Substitutions in an antibody Fv directed against ApaG

The target was the Co2+/Mg2+ efflux protein ApaG from Deinococcus.

Target sequence: MPRPAPPYQSAALPVRVTVHAQAHHLPQYSRPEGQCFAYVVRLENEDDQTWRLISRYWLITDSKGRCTEVEGEGVVGQQPLLAAGAVFVYDSFVTVPDAPARMAGHYIMENAWGERCQVEISAFRLVVDERLLN

Starting heavy (HC) and light (LC) variable domains, each numbered sequentially: VH: QVQLVQSGAEVKKPGASVKVSCKASGYYFTGGLMNWMRQAPGQGLEWMGWINTDTGVPTYADKFQGRVTFTLDTSISTAYMELSRLRSDDTAVYYCARNGELKASSGYFSIWGQGTLVTVSS VL: DVVMTQSPLSLPVTLGQPASISCRSSQSVRFYRGIDRLHWYLQKPGQSPQLLIYEVSNRASGVPDRFSGSGSGTDFTLKISRVEAEDVGVYYCMQSLYLPFTFGQGTKLEIK

Computed backbone of the complex, before any changes:
Amino acid sequence: MPRPAPPYQSAALPVRVTVHAQAHHLPQYSRPEGQCFAYVVRLENEDDQTWRLISRYWLITDSKGRCTEVEGEGVVGQQPLLAAGAVFVYDSFVTVPDAPARMAGHYIMENAWGERCQVEISAFRLVVDERLLN
Amino acid sequence: QVQLVQSGAEVKKPGASVKVSCKASGYYFTGGLMNWMRQAPGQGLEWMGWINTDTGVPTYADKFQGRVTFTLDTSISTAYMELSRLRSDDTAVYYCARNGELKASSGYFSIWGQGTLVTVSS
Amino acid sequence: DVVMTQSPLSLPVTLGQPASISCRSSQSVRFYRGIDRLHWYLQKPGQSPQLLIYEVSNRASGVPDRFSGSGSGTDFTLKISRVEAEDVGVYYCMQSLYLPFTFGQGTKLEIK
């Protein structure tokens, strides 16, 4: 019989991974039924150990207060490994029915010993550029 | 190994529908856009639209609006494209494709399925 | 729709010689902060397309350094410094700034 996996320990570990995210409206990709945004995420591992990004969670709240939850393994098809001092930057897409909206969430990260932690993502706004509105 | 594996070739009559599948392996399926293109025999490539693999929300090229439907089954890492009311000029190889690089918002495709030939003949 | 025009449409090349393919867009494909959304693909005979160059000049993973891209705005060029037998196929440029995404007509590269 296989040995059980070690327990999850995210709340017990001090983790120095910081996350910055910002969004850009994509009017060329947007339709009447939804506004499309690119969002760019920068993770910086200020910790002295290596962390792997395992999964993501997003809470997207539109201008009417409707919530959409997104959860999935990795980011952009990958589970990146962030060595001490590493910076990882990626972007992706999101479509919301009503702007402005907010995105917030967290990543689950795992170290070399299989210990997991939750790294928070501060909310950022999805806003339509007013110079492009009719 | 990162792969998109599409369903096999199909022969259809005008007026019918076809549903092409695109299964991902070696790649975390959600997070980004799955795009669909087609290529008529001896012709160039034509973008049909995309579906957001996190939200399931599709965007269709205007030419196909009303005839094409994109869907997902995330439990088996599979995207689907269904084209209805087929005409002979829908005969083409259909491709799924997505970005496997870090700049997903740039709209280029580093990972392609092998293509699915759909033949529409009377 | 943004029209992408490639030149030449047929490109016979002697093995080992350079090749150059032009792509012109009907309107600027320059995105926010000066990033042109122009990409190149190679479709080898009997295969699906493969990414060669993204955002004008960046080689995709595994693409040899004999491939290079340049240009800005509406005029773009793909160059192959020394054509090899494996380079045979149809080359496409694509813009991804405006929906629908649009491809050039293709340039068929053949060895003489």

All structures and binding effects described here were inferred by computation rather than observed.

1. The first mutant had phenylalanine in place of LC Leu99, a CDR-L3 residue that rested against target Tyr29. It was predicted to bind far less avidly than the starting design, which remained the reference. No reliable pose emerged, so the new contacts were unknown; the rigid ring may have been too bulky for the site.

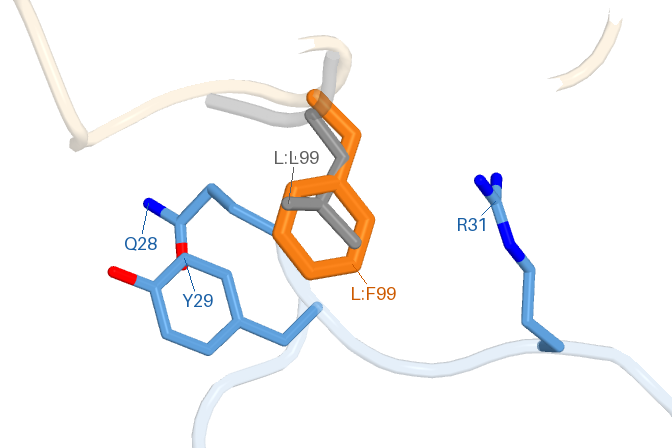
Phenylalanine (orange) in place of LC Leu99 (gray), overlaid on the reference pose, with target Gln28, Tyr29 and Arg31 (blue). The close-ups each come from a single predicted structure, whose polar contacts are dashed; the description keeps to bonds found in a majority of the models.

2. This mutant combined leucine in place of HC Gly100 and asparagine in place of HC Ser105, in CDR-H3, with threonine in place of LC Leu97, in CDR-L3. The serine had contacted target Ala38 and Phe93 and hydrogen-bonded to Asp91; the glycine had grazed target Val76 and Gln78, and LC Leu97 target Gln28 and Tyr29. Predicted affinity rose sharply, and the mutant became the reference. HC Asn105 lay against target Phe93, while the other new residues made only glancing contact. Elsewhere, HC Tyr28 and Thr30 gained backbone hydrogen bonds to target Gly77 and Arg56, respectively, and LC Phe31 reached target Gln28. The loops may have settled better, but no single substitution could be credited.

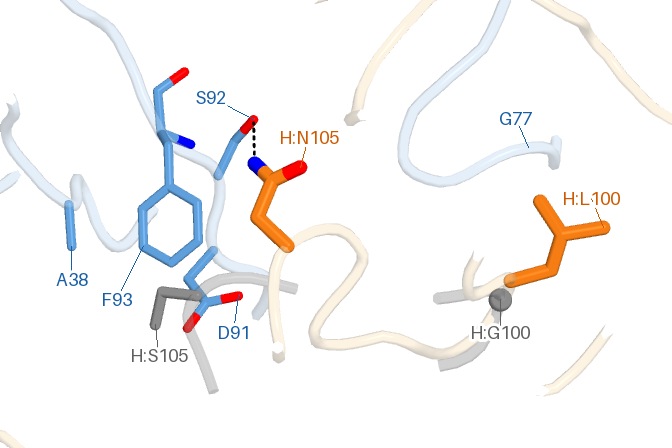
Asparagine in place of HC Ser105 and leucine in place of HC Gly100, with target Gly77, Asp91 and Phe93.

3. Aspartate was introduced in place of HC Gly31, which had only brushed target Arg56 from CDR-H1. The substitution hurt modelled binding and was dropped. Yet the aspartate formed a salt bridge with target Arg56 and hydrogen bonds to target Ser92 and the Val76 backbone, while HC Thr30 lost its backbone bond to the arginine. Stripping water from a carboxylate, or losing glycine's conformational freedom, may have cost more than the new bonds repaid.

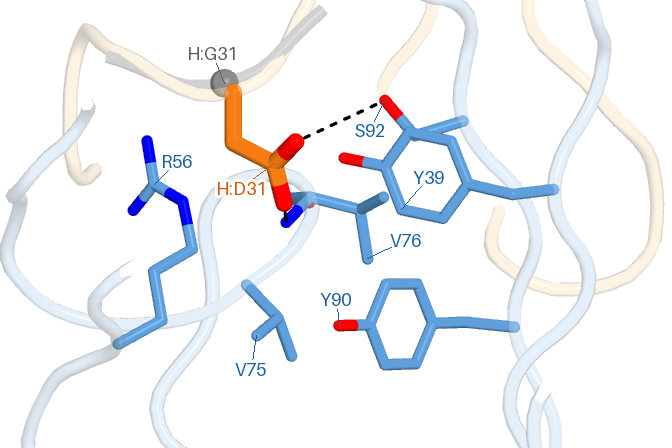
Aspartate in place of HC Gly31, with target Arg56, Val75, Val76 and Ser92.

4. Isoleucine was tested in place of LC Leu99, the neighbour of target Tyr29. It strengthened predicted binding and was carried forward. The isoleucine kept the tyrosine contact, reached target Arg31 and made a backbone-to-backbone hydrogen bond with target Gln28. Branching nearer the backbone may have improved the fit in this design without adding bulk.

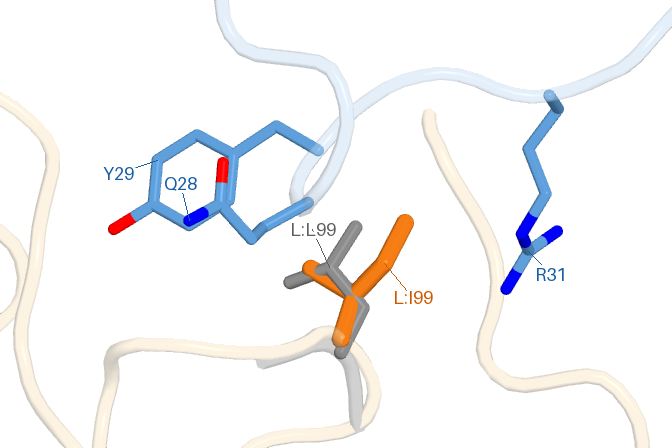
Isoleucine in place of LC Leu99, with target Gln28, Tyr29 and Arg31.

5. The next mutant carried glutamate in place of HC Gly31, which had scarcely met target Arg56. It was expected to bind less avidly than the reference, and glycine stayed. Glutamate reproduced the aspartate's salt bridge and hydrogen bonds, but backbone bonds from HC Tyr28 to target Gly77 and HC Tyr60 to target Arg31 disappeared. The similar result with both acids suggested that filling this space with a charged group disturbed the surrounding fit.

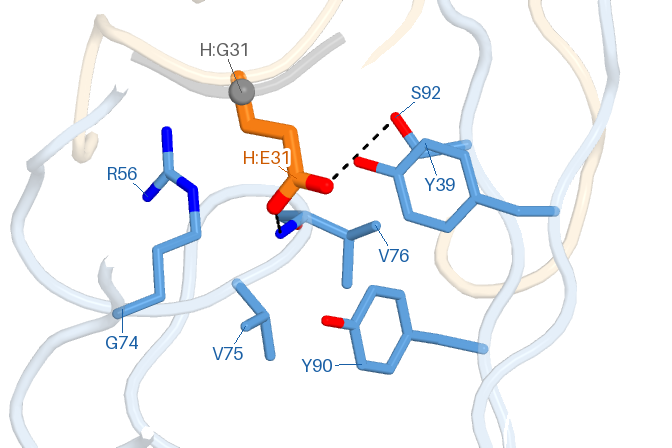
Glutamate in place of HC Gly31, with target Arg56, Val75, Val76 and Ser92.

6. Lysine was put in place of HC Thr30, a CDR-H1 residue hydrogen-bonded to target Arg56 through backbone and side chain. Computed affinity stayed about level, and the reference was kept. Lysine preserved the backbone bond and exchanged the other for a bond to the backbone of target Glu71. Its long side chain probably let the charge avoid the arginine, making an even trade.

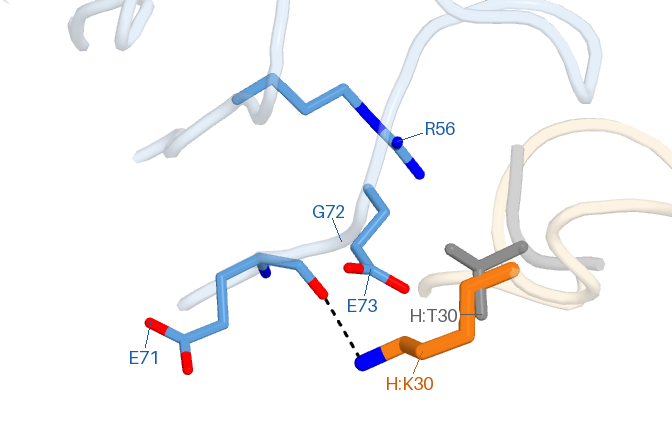
Lysine in place of HC Thr30, with target Arg56 and Glu71.

7. Isoleucine was examined in place of HC Asp54 in CDR-H2, which had formed a salt bridge with target Arg56 and touched target Val70. The substitution greatly hurt predicted binding and was discarded. Isoleucine touched both residues but could not pair with the charge, and the backbone bonds of HC Tyr28 and Tyr60 were lost. Hydrophobic contact was apparently a poor replacement for a carboxylate here.

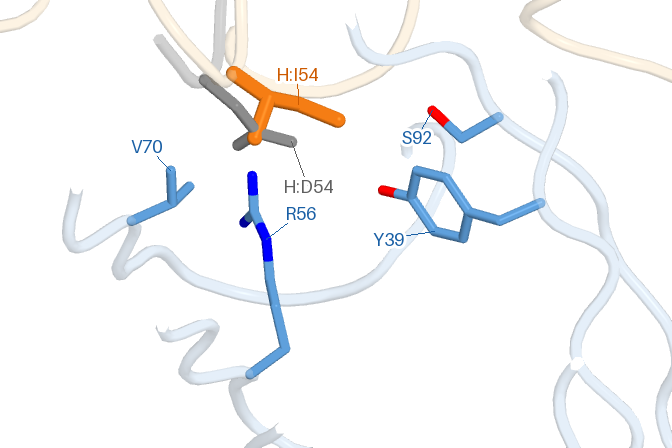
Isoleucine in place of HC Asp54, with target Arg56 and Val70.

8. Glutamate was tried in place of HC Thr30, the hydrogen-bonding partner of target Arg56. It severely weakened modelled binding, so threonine was retained. The glutamate hardly reached the arginine, and HC Tyr28 and Tyr60 again lost their backbone bonds. Gains elsewhere, including a salt bridge from LC Arg33 to target Asp91, did not compensate. Unlike lysine, glutamate gave up the backbone bond to the arginine, perhaps reflecting a displaced loop.

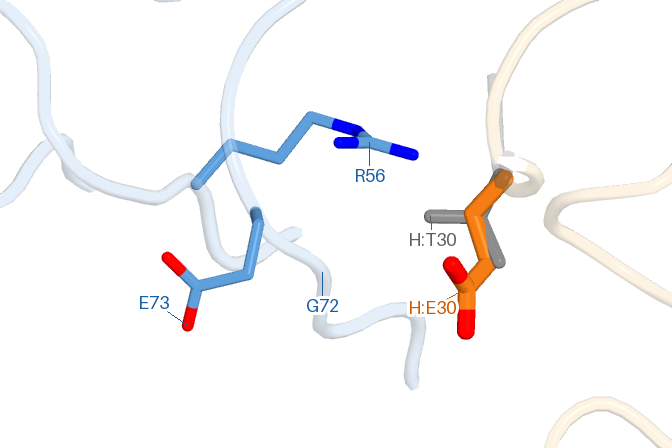
Glutamate in place of HC Thr30, with target Arg56, Gly72 and Glu73.

9. This mutant had glutamine in place of HC Thr55, a CDR-H2 residue lying against target Thr68. It was predicted to bind more avidly and became the reference. Glutamine contacted target Val94 and hydrogen-bonded to the backbone of target Thr95. Its greater length probably brought the amide within reach of that strand.

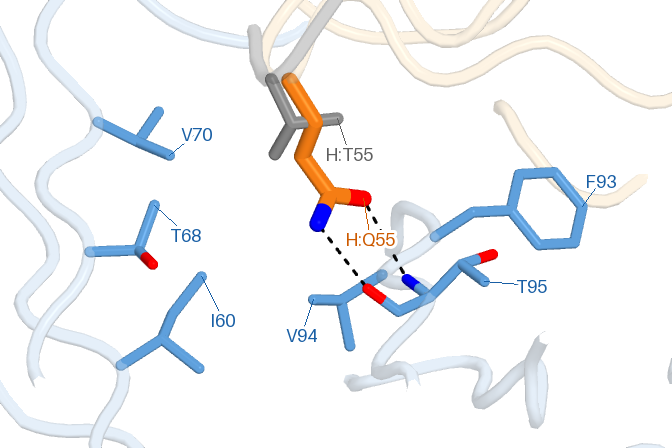
Glutamine in place of HC Thr55, with target Thr68, Val94 and Thr95.

10. Leucine was restored in place of LC Ile99, which had touched target Tyr29 and Arg31 and bonded to the Gln28 backbone. Predicted affinity held roughly level, and isoleucine stayed. Leucine kept only the tyrosine contact, and LC Tyr32 parted from target Leu26. The contacts did not explain why isoleucine's earlier advantage had faded, so that preference appeared to be weak or dependent on context.

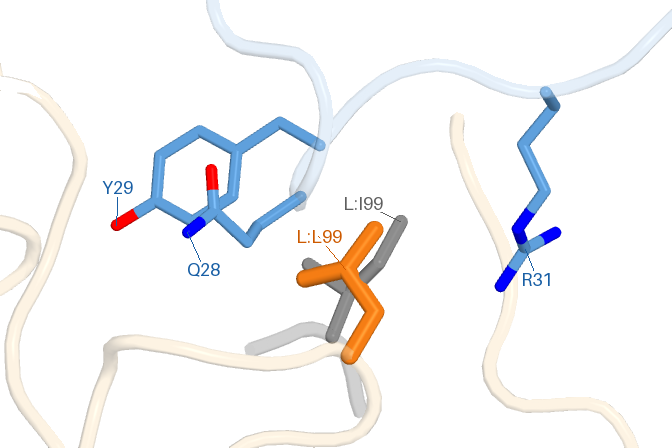
Leucine in place of LC Ile99, with target Gln28, Tyr29 and Arg31.

11. Binding was evaluated with serine in place of HC Gln55, which had engaged target Val94 and Thr95. The substitution hurt computed binding badly and was not kept. Serine made no lasting target contact, and HC Ala104 lost its backbone bond to target Asp91. Together with the threonine result, this suggested that polarity was insufficient without reach.

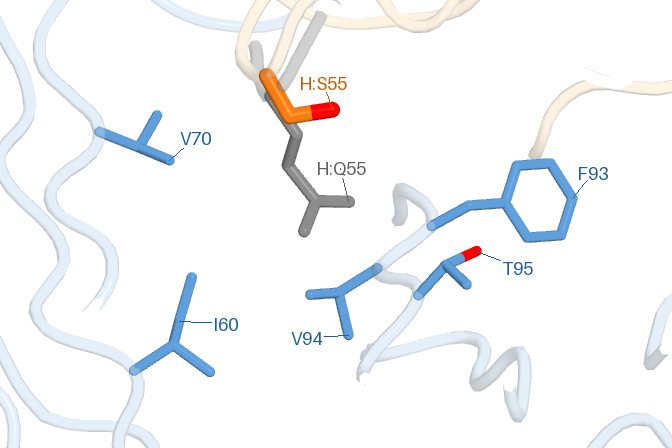
Serine in place of HC Gln55, with target Val94 and Thr95.

12. Threonine was introduced in place of HC Tyr28 in CDR-H1. The tyrosine had spread across target Glu73, Gly77, Gln78 and Gln79, hydrogen-bonding to Gln79 and the Gly77 backbone. The substitution weakened predicted binding, leaving the reference unchanged. Threonine held target Glu73 and Gly77 but lost the glutamines, probably because it was too short. Bonds from the HC Thr30 backbone to target Arg56 and from LC Arg37 to target Tyr29 also disappeared.

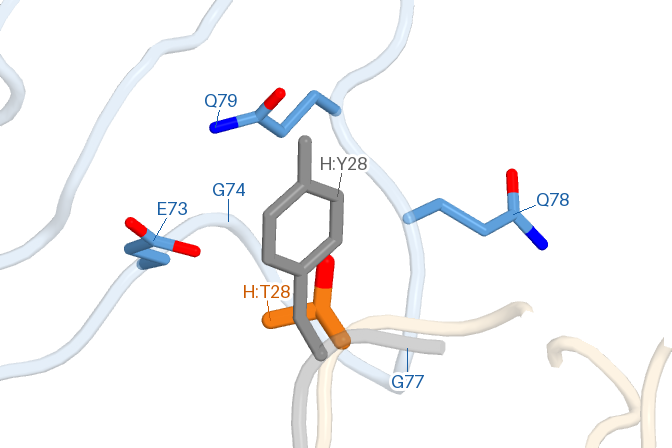
Threonine in place of HC Tyr28, with target Glu73, Gly77, Gln78 and Gln79.

13. Another mutant carried arginine in place of HC Leu102, which had rested on target Phe88 from CDR-H3. It was expected to bind about as avidly as the reference and was not adopted. Arginine contacted target Phe88 and Tyr90 and made a backbone-to-backbone bond with target Asp91. Its aliphatic stem plausibly stood in for leucine, with the cost of accommodating a charge offsetting the added contacts.

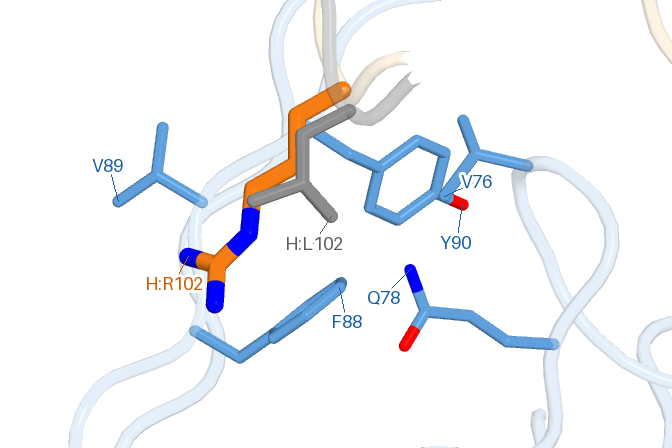
Arginine in place of HC Leu102, with target Phe88 and Tyr90.

14. Valine in place of HC Glu101 and histidine in place of HC Gly107, in CDR-H3, accompanied lysine in place of LC Phe31, in CDR-L1. The phenylalanine had lain against target Leu26, Gln28 and Tyr29, whereas the glutamate and glycine had merely skimmed target Val76 and Tyr29, respectively. Modelled affinity fell steeply, and none was retained. Histidine pressed against target Tyr29, valine and lysine found no stable partner, and LC Arg37 lost its bond to that tyrosine. Removal of the phenyl ring was a plausible cause, but could not be separated from the other substitutions.

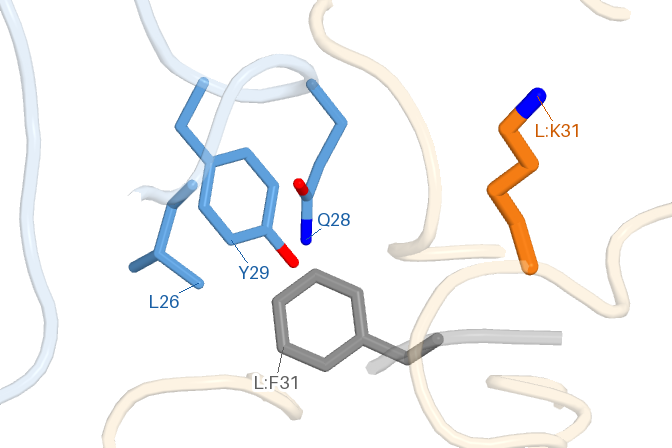
Lysine in place of LC Phe31, with target Leu26, Gln28 and Tyr29.

15. Isoleucine was assessed in place of HC Tyr28, which had covered target Glu73 and Gly77 through Gln79. It hurt predicted binding, and tyrosine was kept. Isoleucine touched the same residues but lacked the hydrogen bonds to target Gly77 and Gln79, and HC Thr30 lost its backbone bond to target Arg56. Read alongside threonine, this implied that the site favored breadth and hydrogen bonding together.

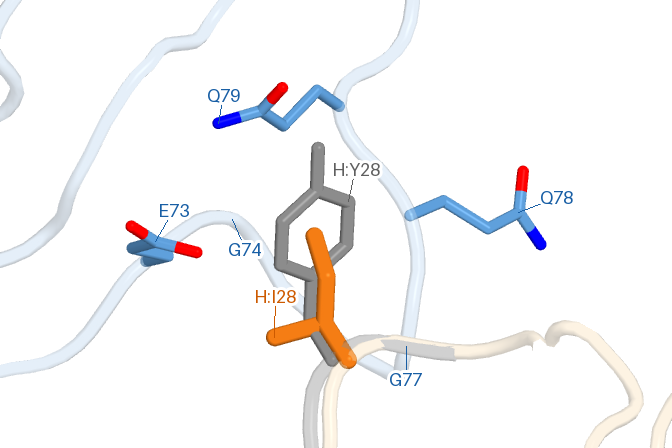
Isoleucine in place of HC Tyr28, with target Glu73, Gly77, Gln78 and Gln79.

The best design overall was mutant 9, carrying HC Gln55, Leu100 and Asn105 with LC Thr97 and Ile99. It had a confidently modelled interface and was predicted to bind far better than the start.

Final sequence: VH: QVQLVQSGAEVKKPGASVKVSCKASGYYFTGGLMNWMRQAPGQGLEWMGWINTDQGVPTYADKFQGRVTFTLDTSISTAYMELSRLRSDDTAVYYCARNLELKANSGYFSIWGQGTLVTVSS VL: DVVMTQSPLSLPVTLGQPASISCRSSQSVRFYRGIDRLHWYLQKPGQSPQLLIYEVSNRASGVPDRFSGSGSGTDFTLKISRVEAEDVGVYYCMQSTYIPFTFGQGTKLEIK

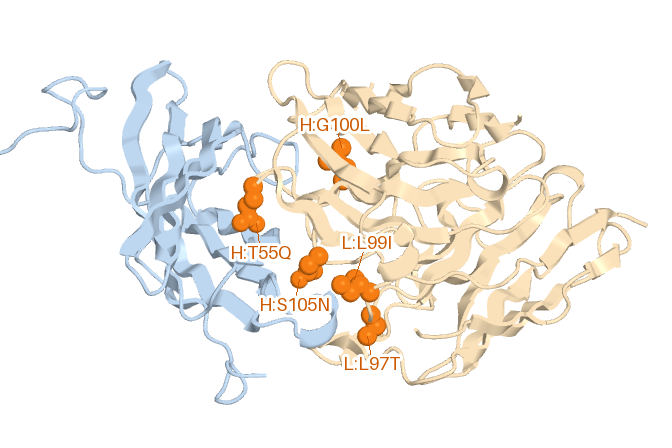
The final complex, with the target pale blue, the binder pale orange and side chains differing from the start as orange spheres.

Around target Arg56, the predictions favored a carboxylate at HC 54, glycine at HC 31, and threonine or lysine at HC 30. The target loop from Gly77 to Gln79 was best served by tyrosine at HC 28, and the strand at Val94 and Thr95 by a long polar side chain, glutamine, at HC 55. Target Phe88 accepted leucine or arginine at HC 102. HC Asn105 engaged target Asp91 and Phe93 in the final model, although its contribution was never isolated. Target Tyr29 was surrounded by aromatic residues, HC Trp50 and LC Phe31 and Phe101, and favored an aliphatic isoleucine or leucine at LC 99.

The predictions disfavored acids at HC 30 or 31 despite the nearby target arginine, a hydrophobic residue at HC 54, smaller side chains at HC 28 or 55, and phenylalanine at LC 99. Less certainly, they argued against removing the ring at LC 31. Added contacts, even salt bridges, did not by themselves ensure stronger predicted binding.